Refining a minibinder against a metalloprotease inhibitor

We begin with a helical minibinder of 76 residues, which lays its first and third helices across the strands and loops of an AprI/Inh family metalloprotease inhibitor from Brevundimonas. Every structure and binding effect here is a computed prediction, and nothing has been measured.

The target, possibly one domain of the full protein: MRLERTPRLAEPAEVAGHWRIETKGDGCGVSLTAESVVFPGPDAAGWRLTGDDACLATLHLRGVEAWRPSSDGIALLRADGSLVVFLSRKGQGFEGPGPDGERLRLVRA

The starting design: SDKFEKRLEAYFDFYFEEMKEKLPDVDPDVLKEVLEEVKEEVRGFANDPDWQIYFHELAYEKLDELKEEEEKKKQQ

Predicted structure:
Amino acid sequence: MRLERTPRLAEPAEVAGHWRIETKGDGCGVSLTAESVVFPGPDAAGWRLTGDDACLATLHLRGVEAWRPSSDGIALLRADGSLVVFLSRKGQGFEGPGPDGERLRLVRA
Amino acid sequence: SDKFEKRLEAYFDFYFEEMKEKLPDVDPDVLKEVLEEVKEEVRGFANDPDWQIYFHELAYEKLDELKEEEEKKKQQ
């Protein structure tokens, strides 16, 4: 009857690698790793994200240190597991509004 | 708050563009009405740290419903 809408959670190993977070004219390289991160509390798994903190701050992503597939997209997280942004899948990458309202794109480097 | 409202409006705009792309035959005013409902529902969750994901999921739920309705109309 209704279309089956099962979120297609990406496997961490399939997403892992070198990416770039882009906005208008700016961008930051990041590494999405398959290394598990332990969050405070009993909650969901996350994986380590590394990048230049100063660069990430220019995209209003200060404190992003982890990532997790979620729904049809990817959540970028602080070390405590709290959500900074959610980017939905778009083609081979992800897109969504950033913390300041500007569009962010996450694309393979 | 002012910051929350700005982000909420950015999500409205982003999913409006997504819906126009995926449902080109649906009147844009209908898409806006649907997303206004999503926006109001998410306002009820403004203190939930995951409201962005809720917006996405609600918007896609509505998109799927509209897509199903459009498929039914084309079978008439």

On binder helix 1, R7 hydrogen-bonds to the backbone of target V84, while A10, Y11 and F14 gather around target P97, and E18 and E21 pair with target K90. On helix 3, Q52, I53 and H56 cover the target's L83 and F86, E57 meets its S71, and Y60 and D64 reach its R5. Each trial mutates the best binder so far, which we call the template.

Trial 1 combines R7M, A10Q, Y11F and D50E. R7 holds target V84 and P99, A10 and Y11 rest on target P97, and D50 grazes target L83. The variant ranks far lower, and the model cannot place it reliably. Losing the arginine's hydrogen bond or crowding the alanine's site could be responsible, but we cannot separate the mutations.

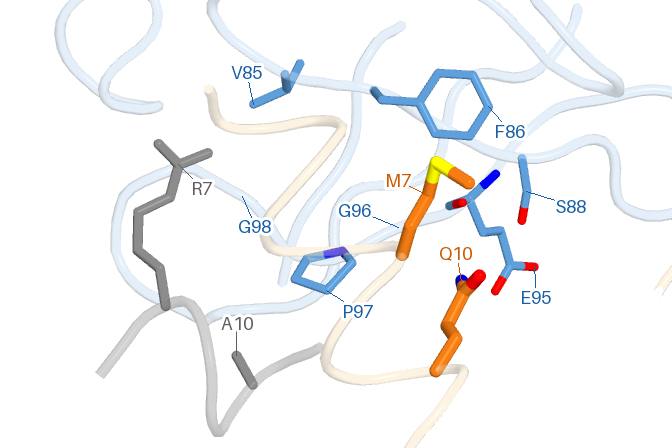
R7M and A10Q, overlaid on the earlier pose near target V85, F86 and P97, with old side chains gray, new ones orange and target residues blue. Each close-up shows one of several predicted models, with close polar atoms joined by dashes; the discussion ignores those that don't recur across predictions.

Trial 2 makes D64Y on helix 3, replacing an aspartate that forms a salt bridge with target R5. Predicted binding is about the same. The tyrosine finds no lasting partner, which suggests that the salt bridge is dispensable here. The template stays.

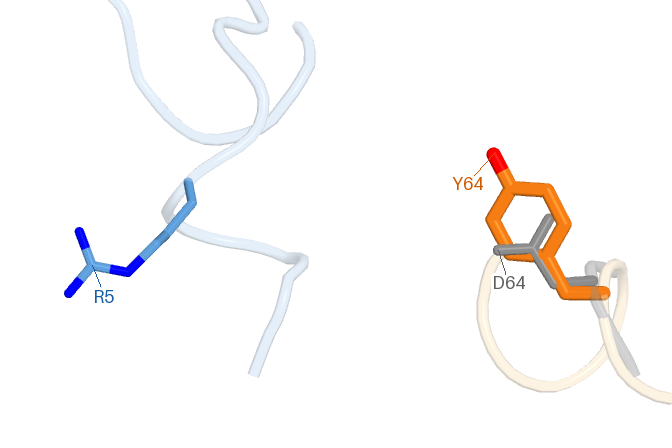
D64Y beside target R5.

Trial 3 pairs D64Y with Y60G, changing both residues that meet target R5. This design ranks lower. Y64 lies against target E4, and G60 only brushes target M1. Since D64Y alone is neutral, the glycine is the likely cause: it removes an aromatic surface and tends to loosen a helix.

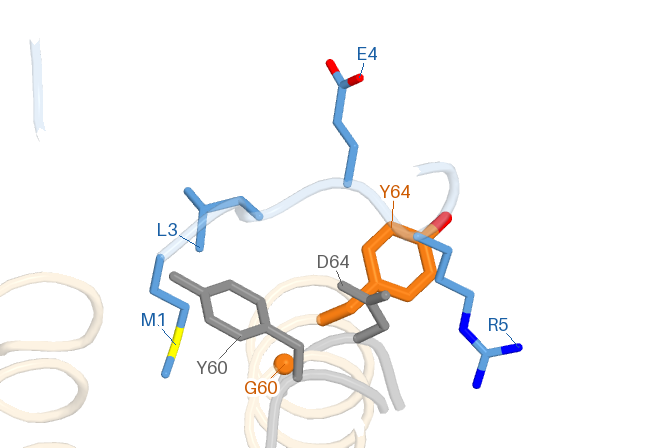
D64Y and Y60G with target M1, L3, E4 and R5.

Trial 4 brings Y11Q, Y15G, D50E and K67Q. Y11 rests on target P97, Y15 skims target F86 and S88, D50 grazes target L83, and K67 has no regular partner. Predicted binding is stronger, and all four mutations enter the template.

Q11 keeps the proline contact, while G15 makes no lasting contact. E50, in a binder loop, forms a salt bridge with target R68 and leans on target L83, plausibly because glutamate reaches farther than aspartate. Q67 hydrogen-bonds to the backbone of target M1. Elsewhere, binder E18 trades target K90 for S88, and binder Q52 shifts from target L83 to F86 and adds a bond to the target's P97 backbone. The credit belongs to the group.

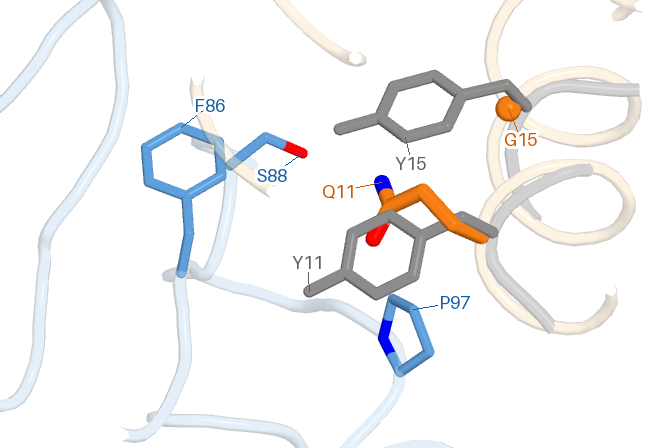
Y11Q and Y15G near target F86, S88 and P97.

Trial 5 tries E61D and E71Y on helix 3, where the glutamates lightly touch target R5 and M1, respectively. The ranking hardly moves, and neither mutation is kept. D61 has no stable contact, while Y71 settles against target M1 and L3. Added packing at the end of the target chain may be worth little, or the two changes may offset each other.

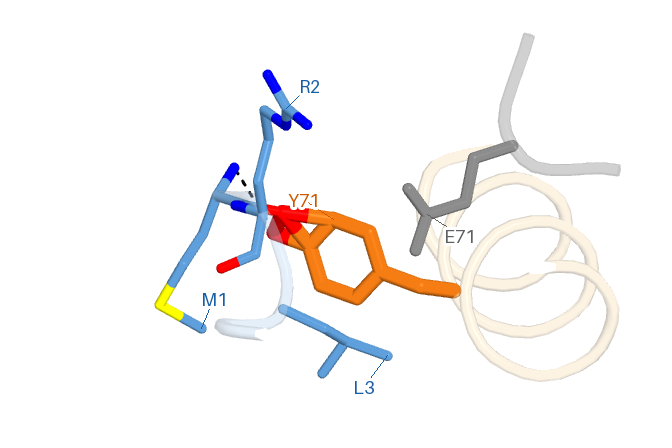
E71Y with target M1, R2 and L3, the old binder overlaid on the new pose.

In trial 6, E57Q alters a helix 3 glutamate that lies against target S71 and shares a backbone hydrogen bond with target R5. By the model, the variant is less likely to bind. Q57 loses that bond and scarcely reaches the serine. The two side chains are similar in size, so charge or hydrogen-bonding pattern probably matters.

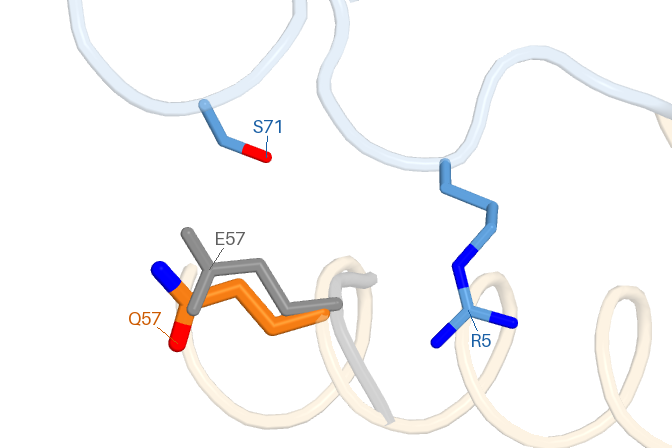
E57Q near target R5 and S71.

Trial 7 is Q52K. This helix 3 glutamine sits against target F86 and hydrogen-bonds to the target backbone at F86 and P97. Predicted binding is far weaker. The lysine only skims target V84 and F86, and binder R7 loses its hold on target V84 and P99. An amide can both donate and accept hydrogen bonds, and a charged amine seems a poor substitute against this stretch of backbone.

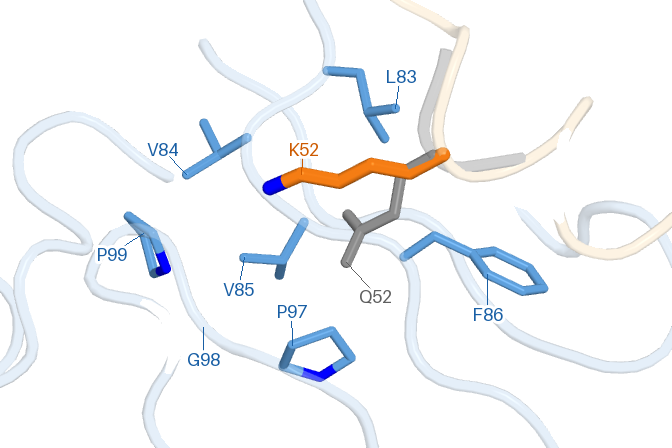
Q52K among target V84, F86, P97 and P99.

Trial 8 introduces P49I in a binder loop, where the proline just reaches target L83. It ranks lower. The isoleucine gains contact with target S82, so the contacts do not explain the decline. Perhaps the rigid proline helps shape the approach to helix 3.

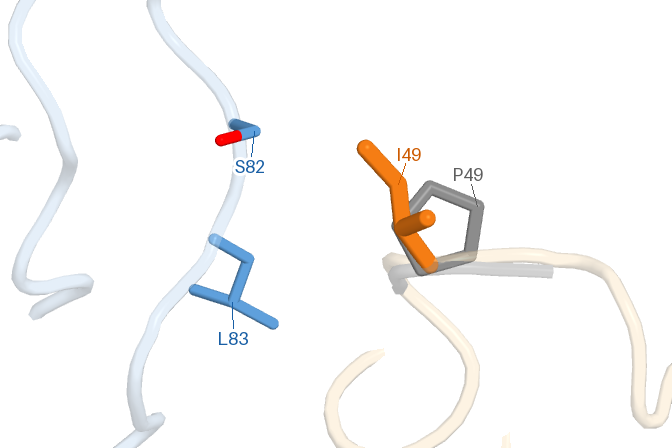
P49I beside target S82 and L83.

Trial 9 combines E57Y and E71H. E57 engages target R5 and S71, and E71 brushes target M1. The model finds this design less likely to bind. Y57 hardly meets the serine and H71 has no steady partner, although binder H56 gains contacts with target S71 and S88. As with E57Q, losing the glutamate's interactions is a plausible cause, but E71H may contribute.

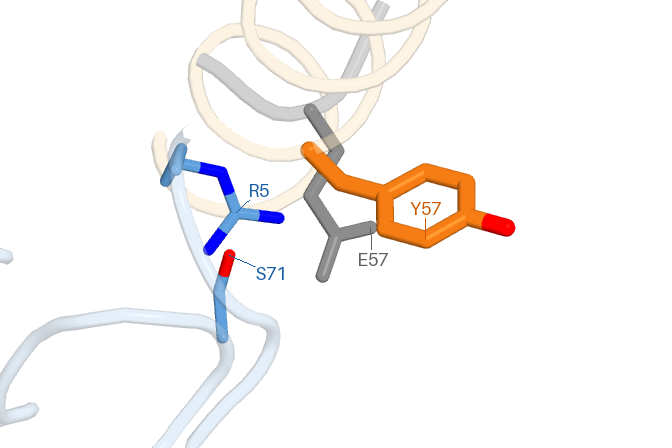
E57Y with target R5 and S71.

Trial 10 makes F14L and Y60F. F14 spreads over target E95, G96, P97 and R103, while Y60 rests on target L3 and R5. The pair ranks far lower, with no dependable binding position. Leucine may cover that surface less well than a flat ring, though the missing tyrosine hydroxyl could also matter.

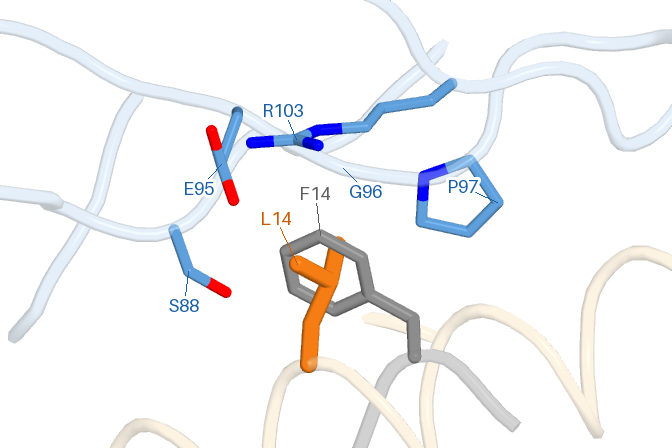
F14L near target E95, G96, P97 and R103.

Trial 11 applies D64Y to the current template, where the aspartate lies against target L3. The variant ranks higher and becomes the template. Y64 stretches across target L3, E4 and R5, and binder K22 gains contact with target M1 and L3, although binder E18 comes near the like charge of target D72. The same mutation is neutral in trial 2, so the trial 4 changes apparently give the ring a surface it can use.

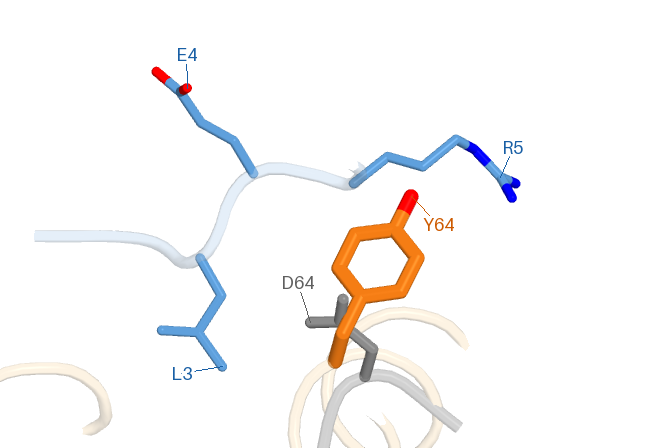
D64Y alongside target L3, E4 and R5.

Trial 12 joins F14V to P49Y, changing the ring that covers target E95 to P97 and R103, and the proline beside target L83. Predicted binding is much weaker, and the model cannot settle on a placement. This fits a need for the phenylalanine, but position 49 is sensitive too, and neither change is isolated.

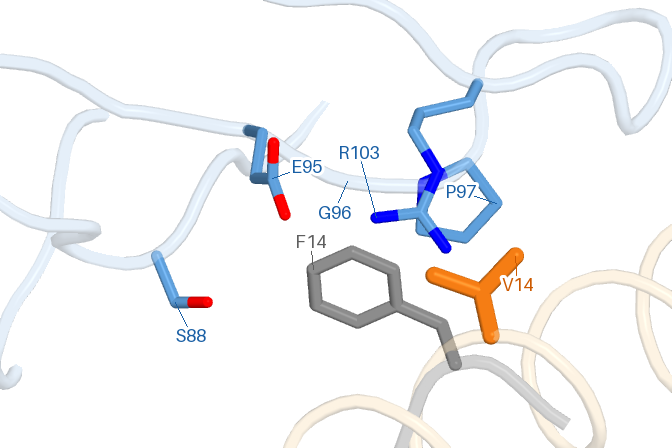
F14V overlaid on the earlier pose, with target E95, G96, P97 and R103.

Trial 13 tests A10L and L63M. A10 sits against target G101, and L63 grazes target L3. The result ranks far lower. L10 touches target P97 and G101, while M63 remains marginal. Hydrogen bonds from binder R7, E18 and H56 to target V84, S88 and D72 disappear, though others form. A bulkier residue at position 10 may wedge helix 1 out of place.

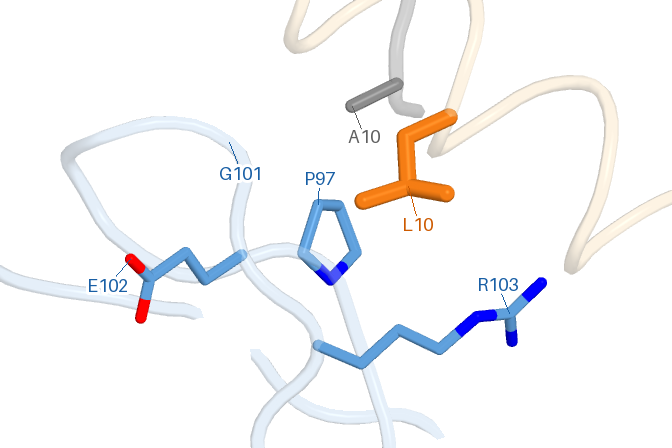
A10L near target P97, G101, E102 and R103.

Trial 14 uses A10I and P49I, at the contact with target G101 and the faint one with target L83. By the model, binding is far less likely, and no reliable pose emerges. P49I alone gives a smaller decline, which implicates the isoleucine at position 10. There seems to be little room against this target loop.

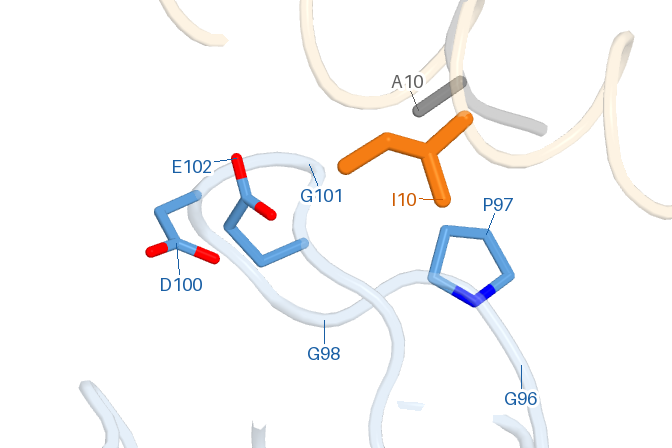
A10I overlaid on the earlier pose, with target P97, G98, D100 and G101.

Trial 15 makes P24A, at a loop proline in faint contact with target M1. Predicted binding is essentially unchanged, and the template stays. The alanine has no lasting contact, and binder K22 and Y60 let go of target M1 and E4, respectively. These contacts appear to count for little.

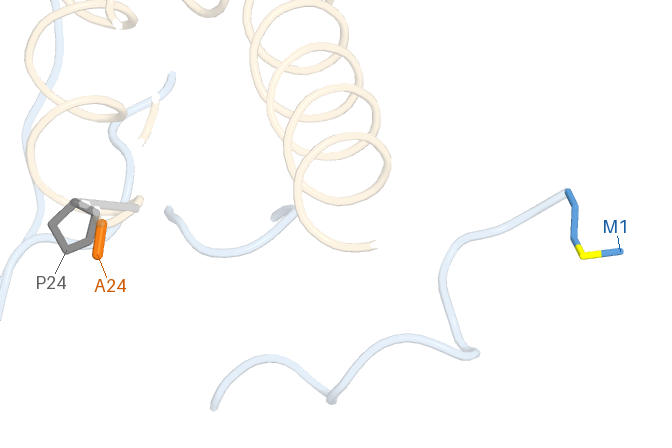
P24A near target M1.

Trial 16 combines F16L on helix 1 with L63A on helix 3. F16 has no regular target contact, and L63 only skims target L3. The design ranks higher, and both mutations are kept. L16 still has no partner and A63 still only skims the leucine, so direct contacts do not explain the gain. Binder E18 is no longer close to target D72, however, and binder L23 leaves target L3. A small rearrangement may be easing charge repulsion.

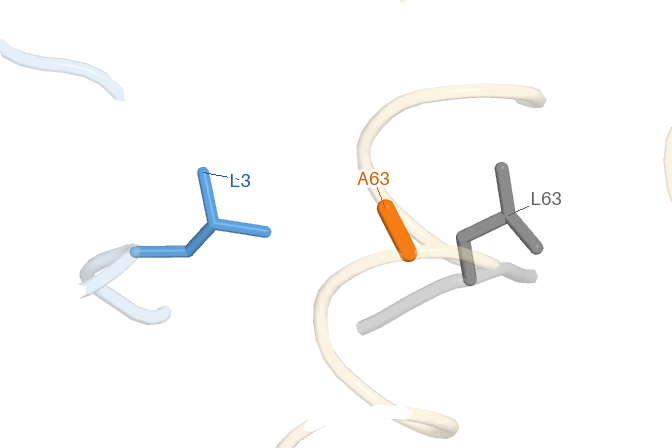
L63A beside target L3.

Trial 17 is R7L, replacing the arginine that bonds to the target's V84 backbone and lies on its P99. Predicted binding is far weaker, and the placement becomes uncertain. A leucine side chain cannot make that hydrogen bond, which may matter in this sequence.

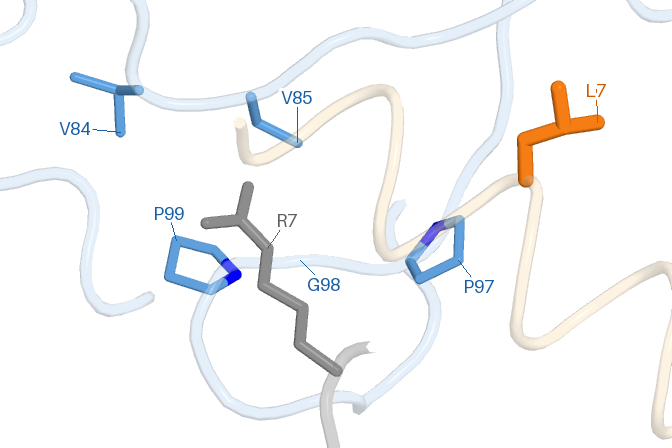
R7L overlaid on the earlier pose, with target V84, V85 and P99.

Trial 18 pairs R7L with A46E, changing the same arginine and a loop alanine with no steady target contact. The variant ranks about level with the template and is not adopted. L7 rests on target D100, while E46 finds no partner. The contacts do not explain why adding A46E makes up the loss, but the arginine's hydrogen bond is evidently not required in every setting.

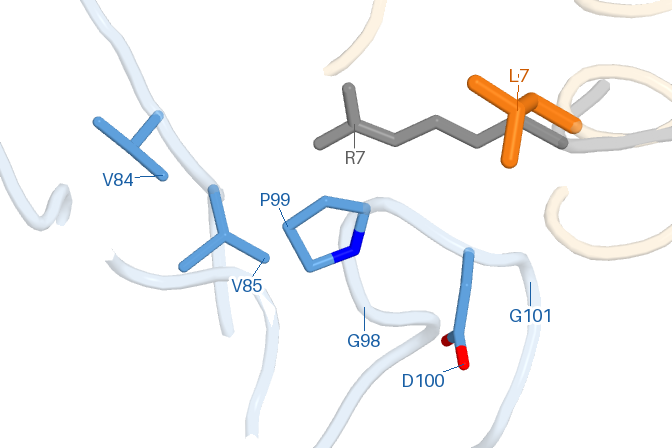
R7L among target V84, P99, D100 and G101.

The best design overall comes from trial 16 and carries Y11Q, Y15G, F16L, D50E, L63A, D64Y and K67Q. It ranks far higher than the start, and its interface is predicted with confidence.

The final sequence: SDKFEKRLEAQFDFGLEEMKEKLPDVDPDVLKEVLEEVKEEVRGFANDPEWQIYFHELAYEKAYELQEEEEKKKQQ

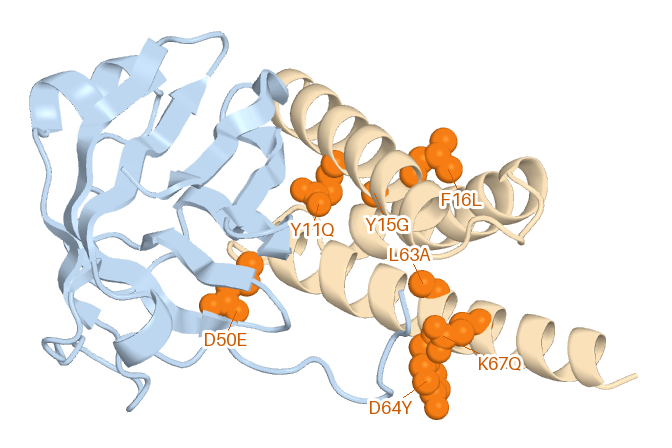
The whole final complex, with the target pale blue, the binder pale orange and side chains that differ from the start as orange spheres.

So what does this target want? On binder helix 1, the predictions favor a close fit around target P97, with a small alanine at position 10 and probably a phenylalanine at 14, although that ring is only ever changed alongside another residue. Arginine at 7, bonding to the target backbone, is the safer choice, with leucine tolerated in one combination.

In the middle of the interface, they favor glutamine at binder position 52 for backbone hydrogen bonds, glutamate at 57 and proline at 49. Binder I53 and H56 cover target F86 but are untested. Glutamate at 50, reaching target R68, and glutamine at 67, bonding to the target's N-terminal backbone, belong to a favorable group. Along that N-terminal segment, the predictions favor tyrosines at binder positions 60 and 64, with the benefit at 64 depending on the surrounding sequence.

The predictions argue against bulk at position 10, smaller aliphatic residues at 14, lysine at 52, loss of the acid at 57 and glycine at 60. They also suggest keeping the binder's acidic side chains clear of target D72.